The target is the toxin component of a bacterial toxin-antitoxin system. Its binding site is centred on a strand, flanked by loops, neighbouring strands and a helix near the C-terminus. All structures and outcomes here are predictions from a model, and none has been checked by experiment.

Target sequence: MEFEFDSNKSAINKTKHGIDFIEAQKLWTDVNRIEISARTEDEARFLVIAKIADKHWSGVITYRNDKIRIISVRRSRNEEVKIYES

Starting antibody Fv: VH: QVQLVQSGAEVKKPGSSVKVSCKASGGKRRIPGISWVRQAPGQGLEWMGWIIPALGRTNYAQKFQGRVIITADESSNTAYMELNSLKSEDTAVYYCAKIVGVGIYRSNLSGGDVEDIWGQGTMVTVSS VL: DIVLTQTPLSLPVSLGDQASISCRSSQSVSPLIPHIHLHWYLQKPGQSPKLLIYKVSNRFSGVPDRFSGSGSGTDFTLKISRVEAEDLGVYFCSQADENFRITFGAGTKLELK

Modelled complex:
């Protein structure tokens, strides 16, 4: 499983949301993670909802060149947690 | 025991529209999406689109983009499929279904998150 | 959208025969995309479709072990080890693309000779 991302966006995400895209790769260690079709006009995007320790995170991703491209990551919203826990 | 109950058969003229309802009752909701699939007489299955009501998200097959509108009313557990600008080629049985591949993927395979629930079908006949 | 090509379109058999149905996907899908799996349905006359096999090879609840699915990449196969009368009908493969858009194959009619 290979990941890619914009390093500047990763650093901004760390400042803004408390997680960079290296740490966010831990979402794929959650065997209970879910993927949801995300709204997009051009490129297919997905919302990955998973836990790191006891915290729920939601990551926006796309699939490119057999890699997972991480676009943004934040703490999950209440409705996203409800879908994950359902 | 989730059940999907659809509205009754309809006869329509070319150029008109049809709106078929699909009410879910009973059981737990493990997959929160509804697909619409049609089948013309003697023909195969044709996926039209799906909706995830809790998120207000839809996706449509390219063939139906611009003609189909899928909506839902969570308070009544009812989904709707509206097909506009009807042609004779739209004569078919229309199914709603809770099936694999509807907008959400769960990585955990244990516990049987797989559903296969089909409504009884709604015959829509388009003739002049 | 993905195109699924089933062969044969009609498969005449005698009861007790082994049957094999092929489904070929127009796209080689990355194993990284977890929702892109092939499924198999049976539709008996006058009935709605019923799921047989999900995620290539897993039998759905209540499906007899004479049904098996296999394949990878673009090529997938459904096998019936010993056809019984209740197995007659139309078999469809199904797959979602990377955008969760679902496609069905055209169907394979399993019928008596």
């Amino acid at each position: 499983m290979e990941f890619e991302f914009d390093s500047n966006k990763s650093a901004i995400n760390k400042t803004k949301h408390g997680i960079d895209f290296i740490e966010a790769q831990k979402l794929w260690t959650d065997v209970n993670r879910i993927e949801i079709s995300a709204r997009t006009e051009d490129e297919a995007r997905f919302l990955v909802i998973a836990k790191i320790a006891d915290k729920h995170w939601s990551g926006v991703i796309t699939y490119r060149n057999d890699k997972i491209r991480i676009i943004s990551v934040r703490r999950s919203r209440n409705e996203e947690v409800k879908i994950y826990e359902s | 025991q989730v059940q999907l109950v659809q509205s009754g058969a309809e006869v329509k003229k070319p150029g008109s529209s049809v709106k078929v309802s699909c009410k879910a009752s009973g059981g737990k909701r493990r997959i929160p999406g509804i697909s619409w699939v049609r089948q013309a007489p003697g023909q195969g299955l044709e996926w039209m689109g799906w909706i995830i009501p809790a998120l207000g998200r839809t996706n449509y097959a390219q063939k139906f983009q611009g003609r189909v509108i899928i909506t839902a009313d969570e308070s009544s557990n009812t989904a709707y499929m509206e097909l506009n600008s009807l042609k004779s080629e739209d004569t078919a049985v229309y199914y709603c279904a809770k099936i694999v591949g509807v907008g959400i993927y769960r990585s955990n395979l244990s516990g049987g998150d797989v559903e296969d629930i089909w409504g009884q079908g709604t015959m829509v006949t388009v003739s002049s | 959208d993905i195109v699924l090509t089933q062969t044969p379109l009609s498969l005449p058999v005698s009861l007790g025969d082994q049957a094999s149905i092929s489904c070929r996907s127009s796209q080689s899908v990355s194993p990284l995309i977890p929702h892109i799996h092939l499924h198999w349905y049976l539709q008996k006359p006058g009935q709605s479709p019923k799921l047989l096999i999900y995620k290539v090879s897993n039998r759905f609840s209540g499906v007899p072990d004479r049904f098996s699915g296999s394949g990878s990449g673009t090529d997938f196969t459904l096998k019936i080890s010993r056809v019984e009368a209740e197995d007659l009908g139309v078999y469809f493969c199904s797959q979602a693309d990377e955008n969760f858009r679902i496609t069905f194959g055209a169907g394979t009619k399993l019928e008596l000779k």

Binder residues carry the label HC (heavy chain) or LC (light chain), and unlabelled residues belong to the target. Numbering is sequential along each chain. At the start, CDR-H3 runs alongside target residues Val31 to Ser37, CDR-H2 lies near Ile36 and Ile83, and the light chain faces Phe46 and Tyr63. The starting design is the first running best.

## Trial 1: HC 55 and 106

Glutamine in place of HC Leu55, with isoleucine in place of HC Arg106, is predicted to weaken binding. The leucine rests against Ile36 and Ile83, whereas polar glutamine only grazes the target. Isoleucine keeps the arginine's contact with Ile34 but loses its hydrogen bonds to Ser86 and the Ile83 backbone. Either loss could be responsible.

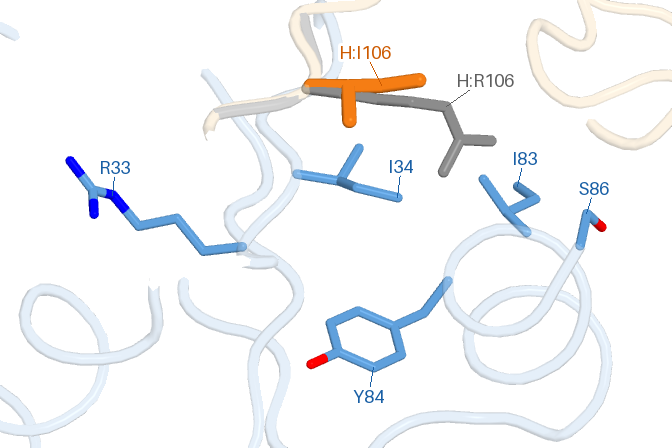
Isoleucine in place of HC Arg106 near Ile34, Ile83 and Ser86, with the old side chain gray, the new one orange and target residues blue. Here and below, any dashes link polar atoms that lie close in one sampled model; a bond that most other predictions lack is treated as absent in the text.

## Trial 2: HC 57, LC 99 and 100

For threonine in place of HC Arg57, tyrosine in place of LC Asn99 and methionine in place of LC Phe100, the computed effect is about neutral. Threonine gives up a hydrogen bond to the Ser37 backbone, while tyrosine gains one to the Asp42 backbone and meets Ala44. Methionine covers Ser37 and Phe46 as phenylalanine does. Gain and loss may cancel, and the starting design stays.

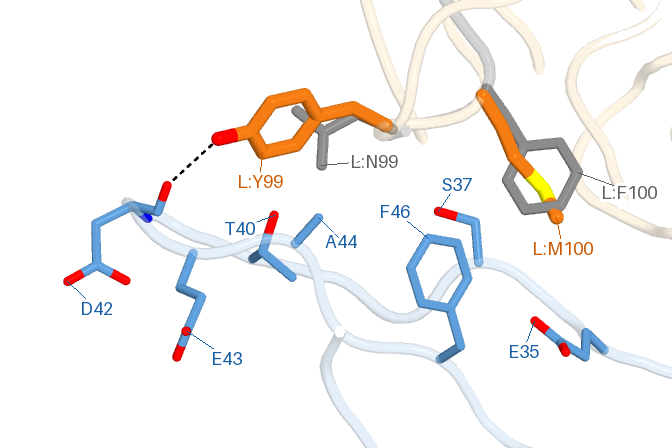
Methionine in place of LC Phe100 and tyrosine in place of LC Asn99, with Ser37, Asp42, Ala44 and Phe46.

## Trial 3: HC 55 and 103

Tyrosine in place of HC Leu55 and lysine in place of HC Gly103 are expected to weaken the complex. Tyrosine keeps Ile36 and reaches Leu47 and Glu80, but leaves Ile83. Lysine loses the glycine's backbone hydrogen bond with Ser37, perhaps because a long side chain fits poorly so close to the strand.

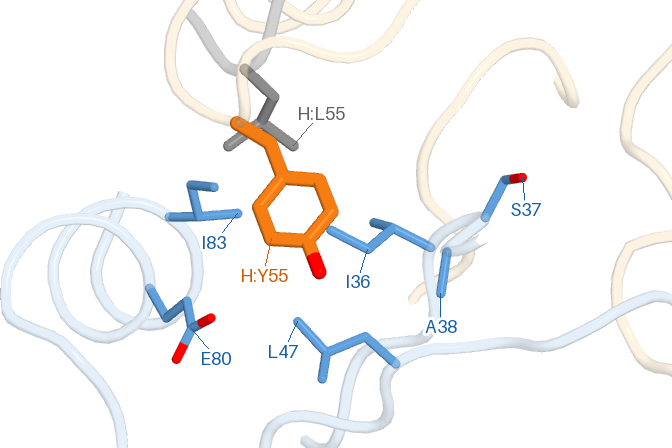
Tyrosine in place of HC Leu55, with Ile36, Leu47, Glu80 and Ile83.

## Trial 4: HC 104, 106 and 107

Leucine in place of both HC Ile104 and HC Arg106, with methionine in place of HC Ser107, lowers predicted binding. The variant has no reliable placement, so its contacts are unknown. The original isoleucine touches Ile36, while the arginine and serine side chains donate hydrogen bonds that greasy replacements cannot supply.

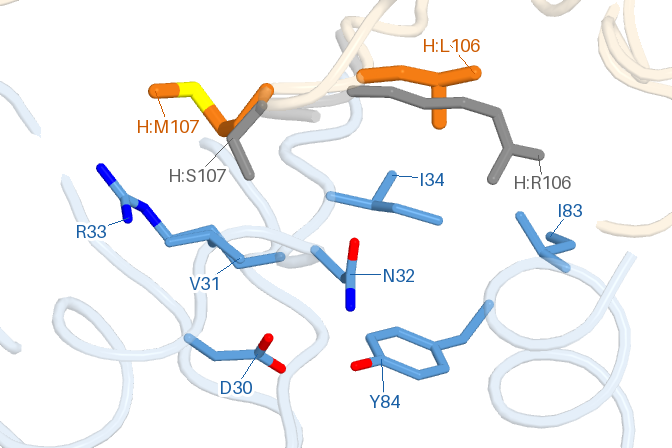
Methionine in place of HC Ser107 and leucine in place of HC Arg106, with Val31, Arg33, Ile34 and Ile83.

## Trial 5: HC 105, 106 and 107

Serine in place of HC Tyr105, with glycine in place of both HC Arg106 and HC Ser107, is strongly unfavorable in the model. Again the binder's position is uncertain. The original stretch pairs backbone to backbone with Glu35 and Arg33, and adjacent glycines may leave it too flexible, besides removing the arginine's contacts.

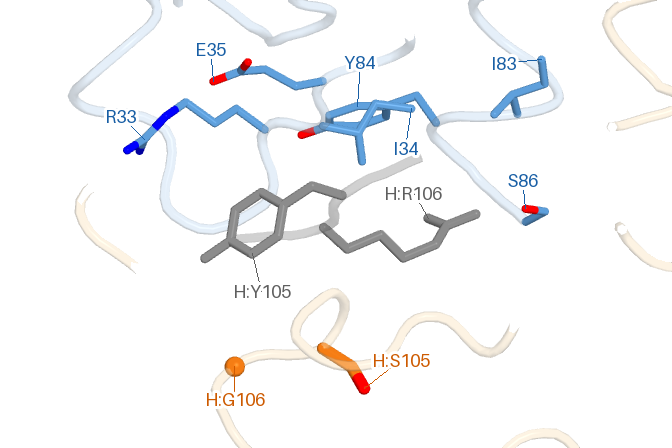
Serine in place of HC Tyr105 and glycine in place of HC Arg106, laid onto the earlier design's pose near Ile34, Glu35 and Ser86.

## Trial 6: HC 32 and LC 32

Leucine in place of HC Pro32 and isoleucine in place of LC Leu32 are expected to strengthen the complex. Neither residue at HC 32 makes steady contact here. The isoleucine keeps Tyr63 and Asp66 but drops Lys67, and HC Arg57 shifts its packing from Ser37 to Ala38. These small differences do not explain the gain. Both changes enter the running best.

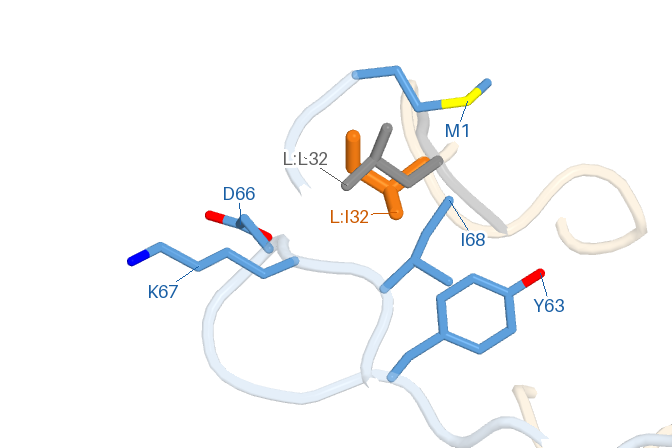
Isoleucine in place of LC Leu32, with Tyr63, Asp66, Lys67 and Ile68.

## Trial 7: HC 55 and LC 100

Phenylalanine in place of HC Leu55, with tyrosine in place of LC Phe100, leaves predicted binding about as it is. The phenylalanine retains Ile36 and Ile83 and adds Leu47 and Glu80. The tyrosine keeps Ser37 and Phe46 and hydrogen-bonds to Glu35. Extra contacts need not mean a better design, and neither change is kept.

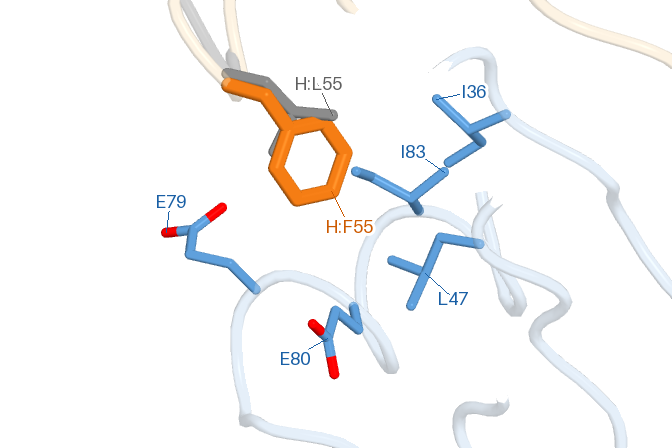
Phenylalanine in place of HC Leu55, with Ile36, Leu47, Glu80 and Ile83.

## Trial 8: HC 59 and LC 32

Threonine in place of HC Asn59 and tyrosine in place of LC Ile32 are computed to be unfavorable. Threonine merely brushes Arg39, and tyrosine trades the isoleucine's packing against Tyr63 and Asp66 for a glancing touch on Tyr63. Despite some heavy-chain gains, HC Trp50 loses Ser37 and LC His35 loses Phe46, suggesting that the bulky ring may shift the binder.

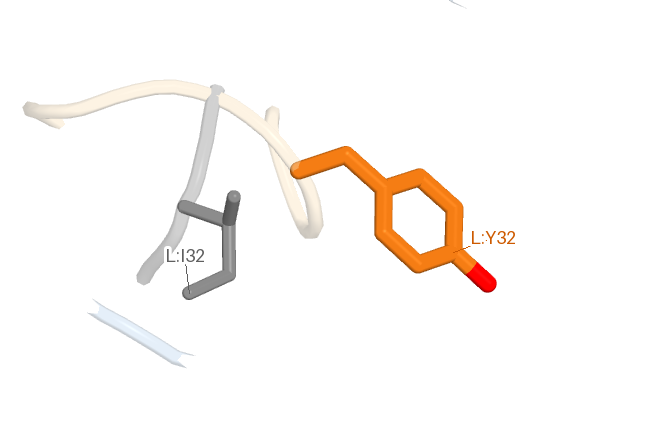
Tyrosine in place of LC Ile32, with the old binder laid onto the new pose and no target residue close enough to draw.

## Trial 9: HC 57 and LC 99

Threonine in place of HC Arg57 and tyrosine in place of LC Asn99, now without the methionine, are expected to leave the complex about as stable. As in trial 2, a hydrogen bond to the Ser37 backbone is exchanged for one to the Asp42 backbone, with added packing against Ala44. The running best stands.

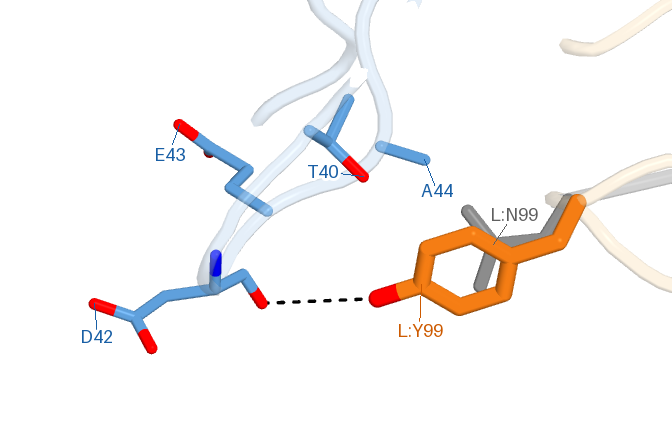
Tyrosine in place of LC Asn99, with Thr40, Asp42 and Ala44.

## Trial 10: HC 103 and LC 100

Threonine in place of HC Gly103, with arginine in place of LC Phe100, greatly weakens predicted binding. The model cannot place this variant with confidence. Both original residues meet Ser37, so a branched side chain may crowd the strand, and a charge may suit the nonpolar Phe46 contact poorly.

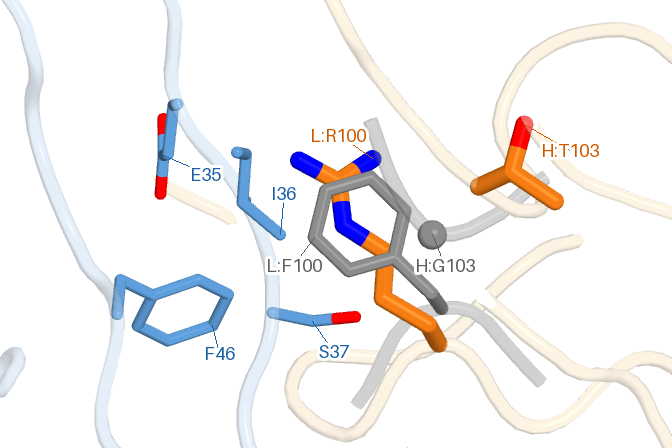
Arginine in place of LC Phe100 and threonine in place of HC Gly103, with Glu35, Ser37 and Phe46.

## Trial 11: HC 52 and LC 34

For phenylalanine in place of HC Ile52 and lysine in place of LC Pro34, the prediction is strongly unfavorable. No dependable binding geometry emerges. The isoleucine only skims Ile36, and the proline lies against Glu35. Lysine could in principle pair with that glutamate, but losing proline's rigidity, or adding bulk near Ile36, may matter more.

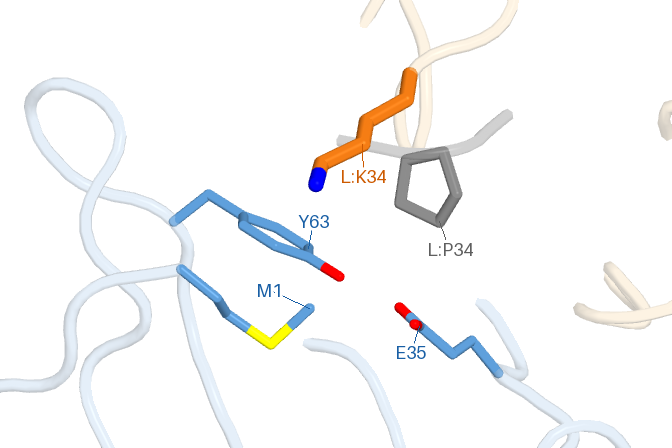
Lysine in place of LC Pro34, with Met1, Glu35 and Tyr63.

## Trial 12: HC 107 and LC 100

Tyrosine in place of HC Ser107 and methionine in place of LC Phe100 are expected to make little difference to binding. Tyrosine loses the serine's side-chain hydrogen bonds to the Val31 and Arg33 backbones, but keeps the main-chain pairing with Arg33 and bonds to Glu35 and Tyr63. Methionine holds Ser37 and Phe46 and adds Glu35. Serine is evidently replaceable here, though neither change is kept.

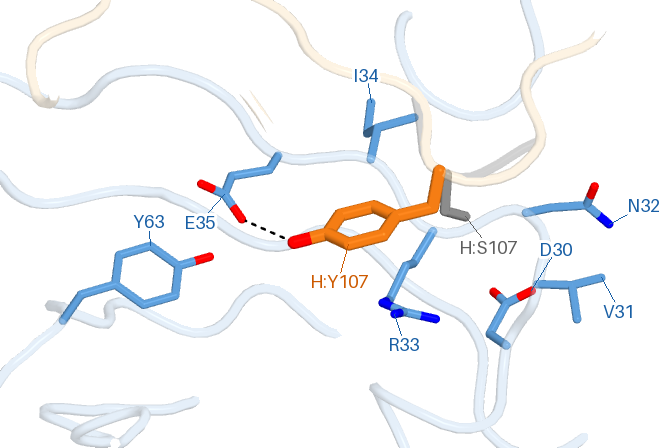
Tyrosine in place of HC Ser107, with Val31, Arg33, Glu35 and Tyr63.

## Trial 13: HC 55 and 103, LC 98

Phenylalanine in place of HC Leu55, proline in place of HC Gly103 and leucine in place of LC Glu98 greatly strengthen predicted binding. Phenylalanine keeps Ile36 and Ile83. Leucine settles against Ala44 and Phe46, a nonpolar patch that glutamate hardly reaches. Proline loses the backbone bond with Ser37 in this model, but may stiffen the loop. No change can be credited alone, and all enter the running best.

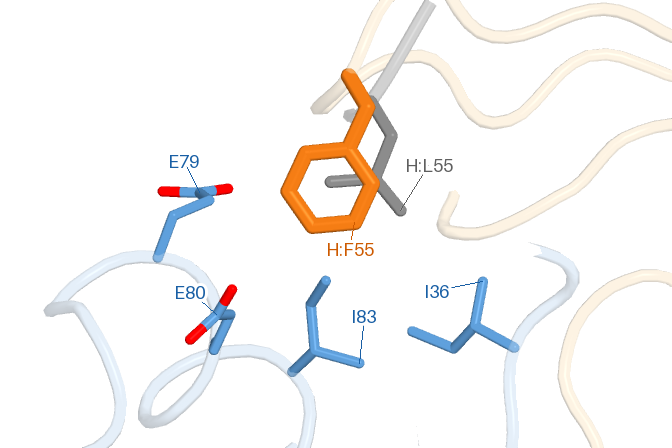
Phenylalanine in place of HC Leu55, with Ile36, Glu80 and Ile83.

## Trial 14: LC 60 and 100

Alanine in place of LC Phe60, with methionine in place of LC Phe100, is computed to be favorable. LC 60 has no steady target contact before or after. Methionine keeps Ser37 and Phe46 but lets go of Ile36, while HC Pro103 forms the backbone bond with Ser37. Because methionine also appears in neutral trials, the source of the gain is unclear. Both changes are carried forward.

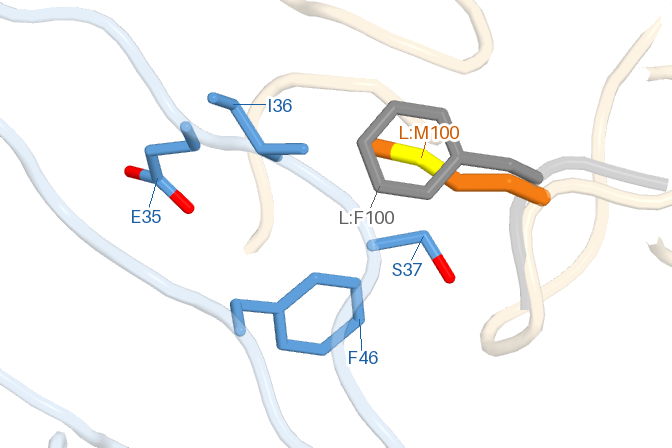
Methionine in place of LC Phe100, with Ile36, Ser37 and Phe46.

## Trial 15: HC 28 and 108

Threonine in place of HC Lys28 and glycine in place of HC Asn108 are expected to leave the complex essentially unchanged. HC 28 makes no lasting contact either way. Glycine keeps the backbone pairing with Val31 and loses the hydrogen bond to Asn32, which therefore seems dispensable. The running best stays.

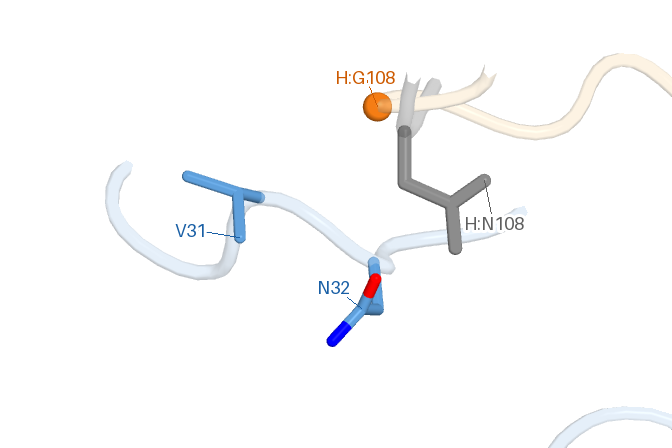
Glycine in place of HC Asn108, with Val31 and Asn32.

## Trial 16: HC 103 and LC 33

Histidine in place of HC Pro103, with tyrosine in place of LC Ile33, sharply weakens predicted binding. Tyrosine extends from Tyr63 to Met1 and Ile68, but histidine loses the backbone bond with Ser37. HC Arg57 and HC Ser107 also lose hydrogen bonds to the target backbone. As with lysine and threonine, a larger residue at HC 103 may disturb the fit along the strand.

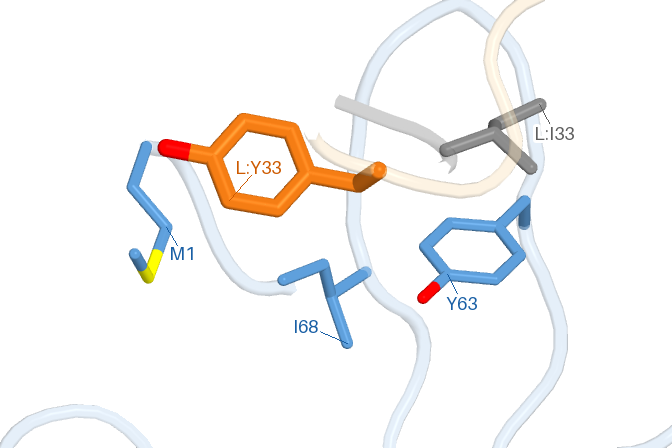
Tyrosine in place of LC Ile33, with Met1, Tyr63 and Ile68.

## Trial 17: HC 29 and LC 29

Serine in place of HC Arg29 and aspartate in place of LC Val29 have no clear computed effect. Neither position is in steady contact, before or after. CDR-L1 gains a little packing against Lys67 and Tyr63, while HC Arg106 loses its bond to Ser86. Neither change is kept.

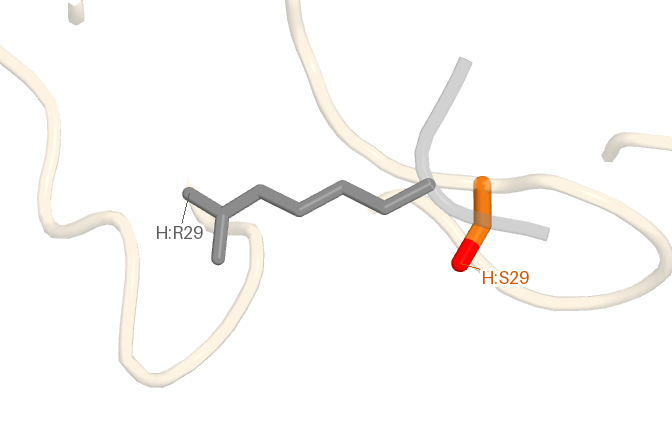
Serine in place of HC Arg29, with the old binder laid onto the new pose and no target residue close enough to draw.

## The resulting design

The overall best comes from trial 14 and is predicted to bind far better than the start, with a confidently modelled interface. It carries HC Leu32, HC Phe55, HC Pro103, LC Ile32, LC Ala60, LC Leu98 and LC Met100. In its model, HC Leu32 also reaches Ile83.

Final sequence: VH: QVQLVQSGAEVKKPGSSVKVSCKASGGKRRILGISWVRQAPGQGLEWMGWIIPAFGRTNYAQKFQGRVIITADESSNTAYMELNSLKSEDTAVYYCAKIVGVPIYRSNLSGGDVEDIWGQGTMVTVSS VL: DIVLTQTPLSLPVSLGDQASISCRSSQSVSPIIPHIHLHWYLQKPGQSPKLLIYKVSNRASGVPDRFSGSGSGTDFTLKISRVEAEDLGVYFCSQADLNMRITFGAGTKLELK

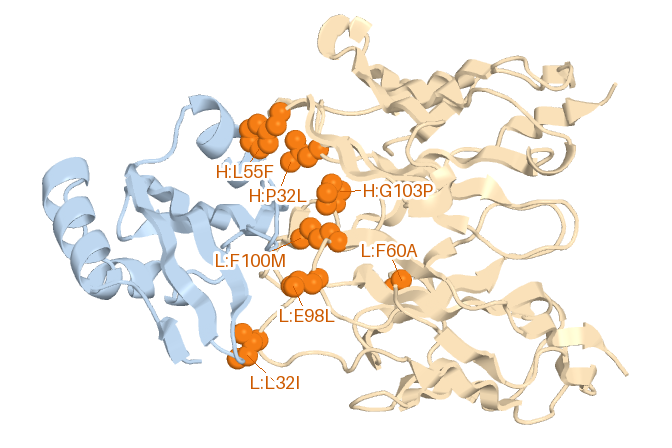
The whole final complex, with the target pale blue, the binder pale orange and side chains that differ from the start as orange spheres.

## What the target wants

The predictions favor a CDR-H3 that pairs its backbone with Val31, Arg33, Glu35 and Ser37. HC 103 appears to need glycine or compact proline. Arginine is worth keeping at HC 106, where it spans Ile34, Ile83 and Ser86, since every variant lacking it fares worse. HC 107 accepts serine or tyrosine.

Around this core, the predictions favor nonpolar side chains: phenylalanine or leucine at HC 55 against Ile36 and Ile83, leucine at LC 98 and methionine or an aromatic at LC 100 against Phe46, and isoleucine at LC 32 beside Tyr63.

They disfavor lysine, threonine or histidine at HC 103, glycines at HC 106 and 107, positive charge at LC 34 or LC 100, and tyrosine at LC 32. Every trial combines changes, so these preferences are inferences, and they are firmest where several trials agree.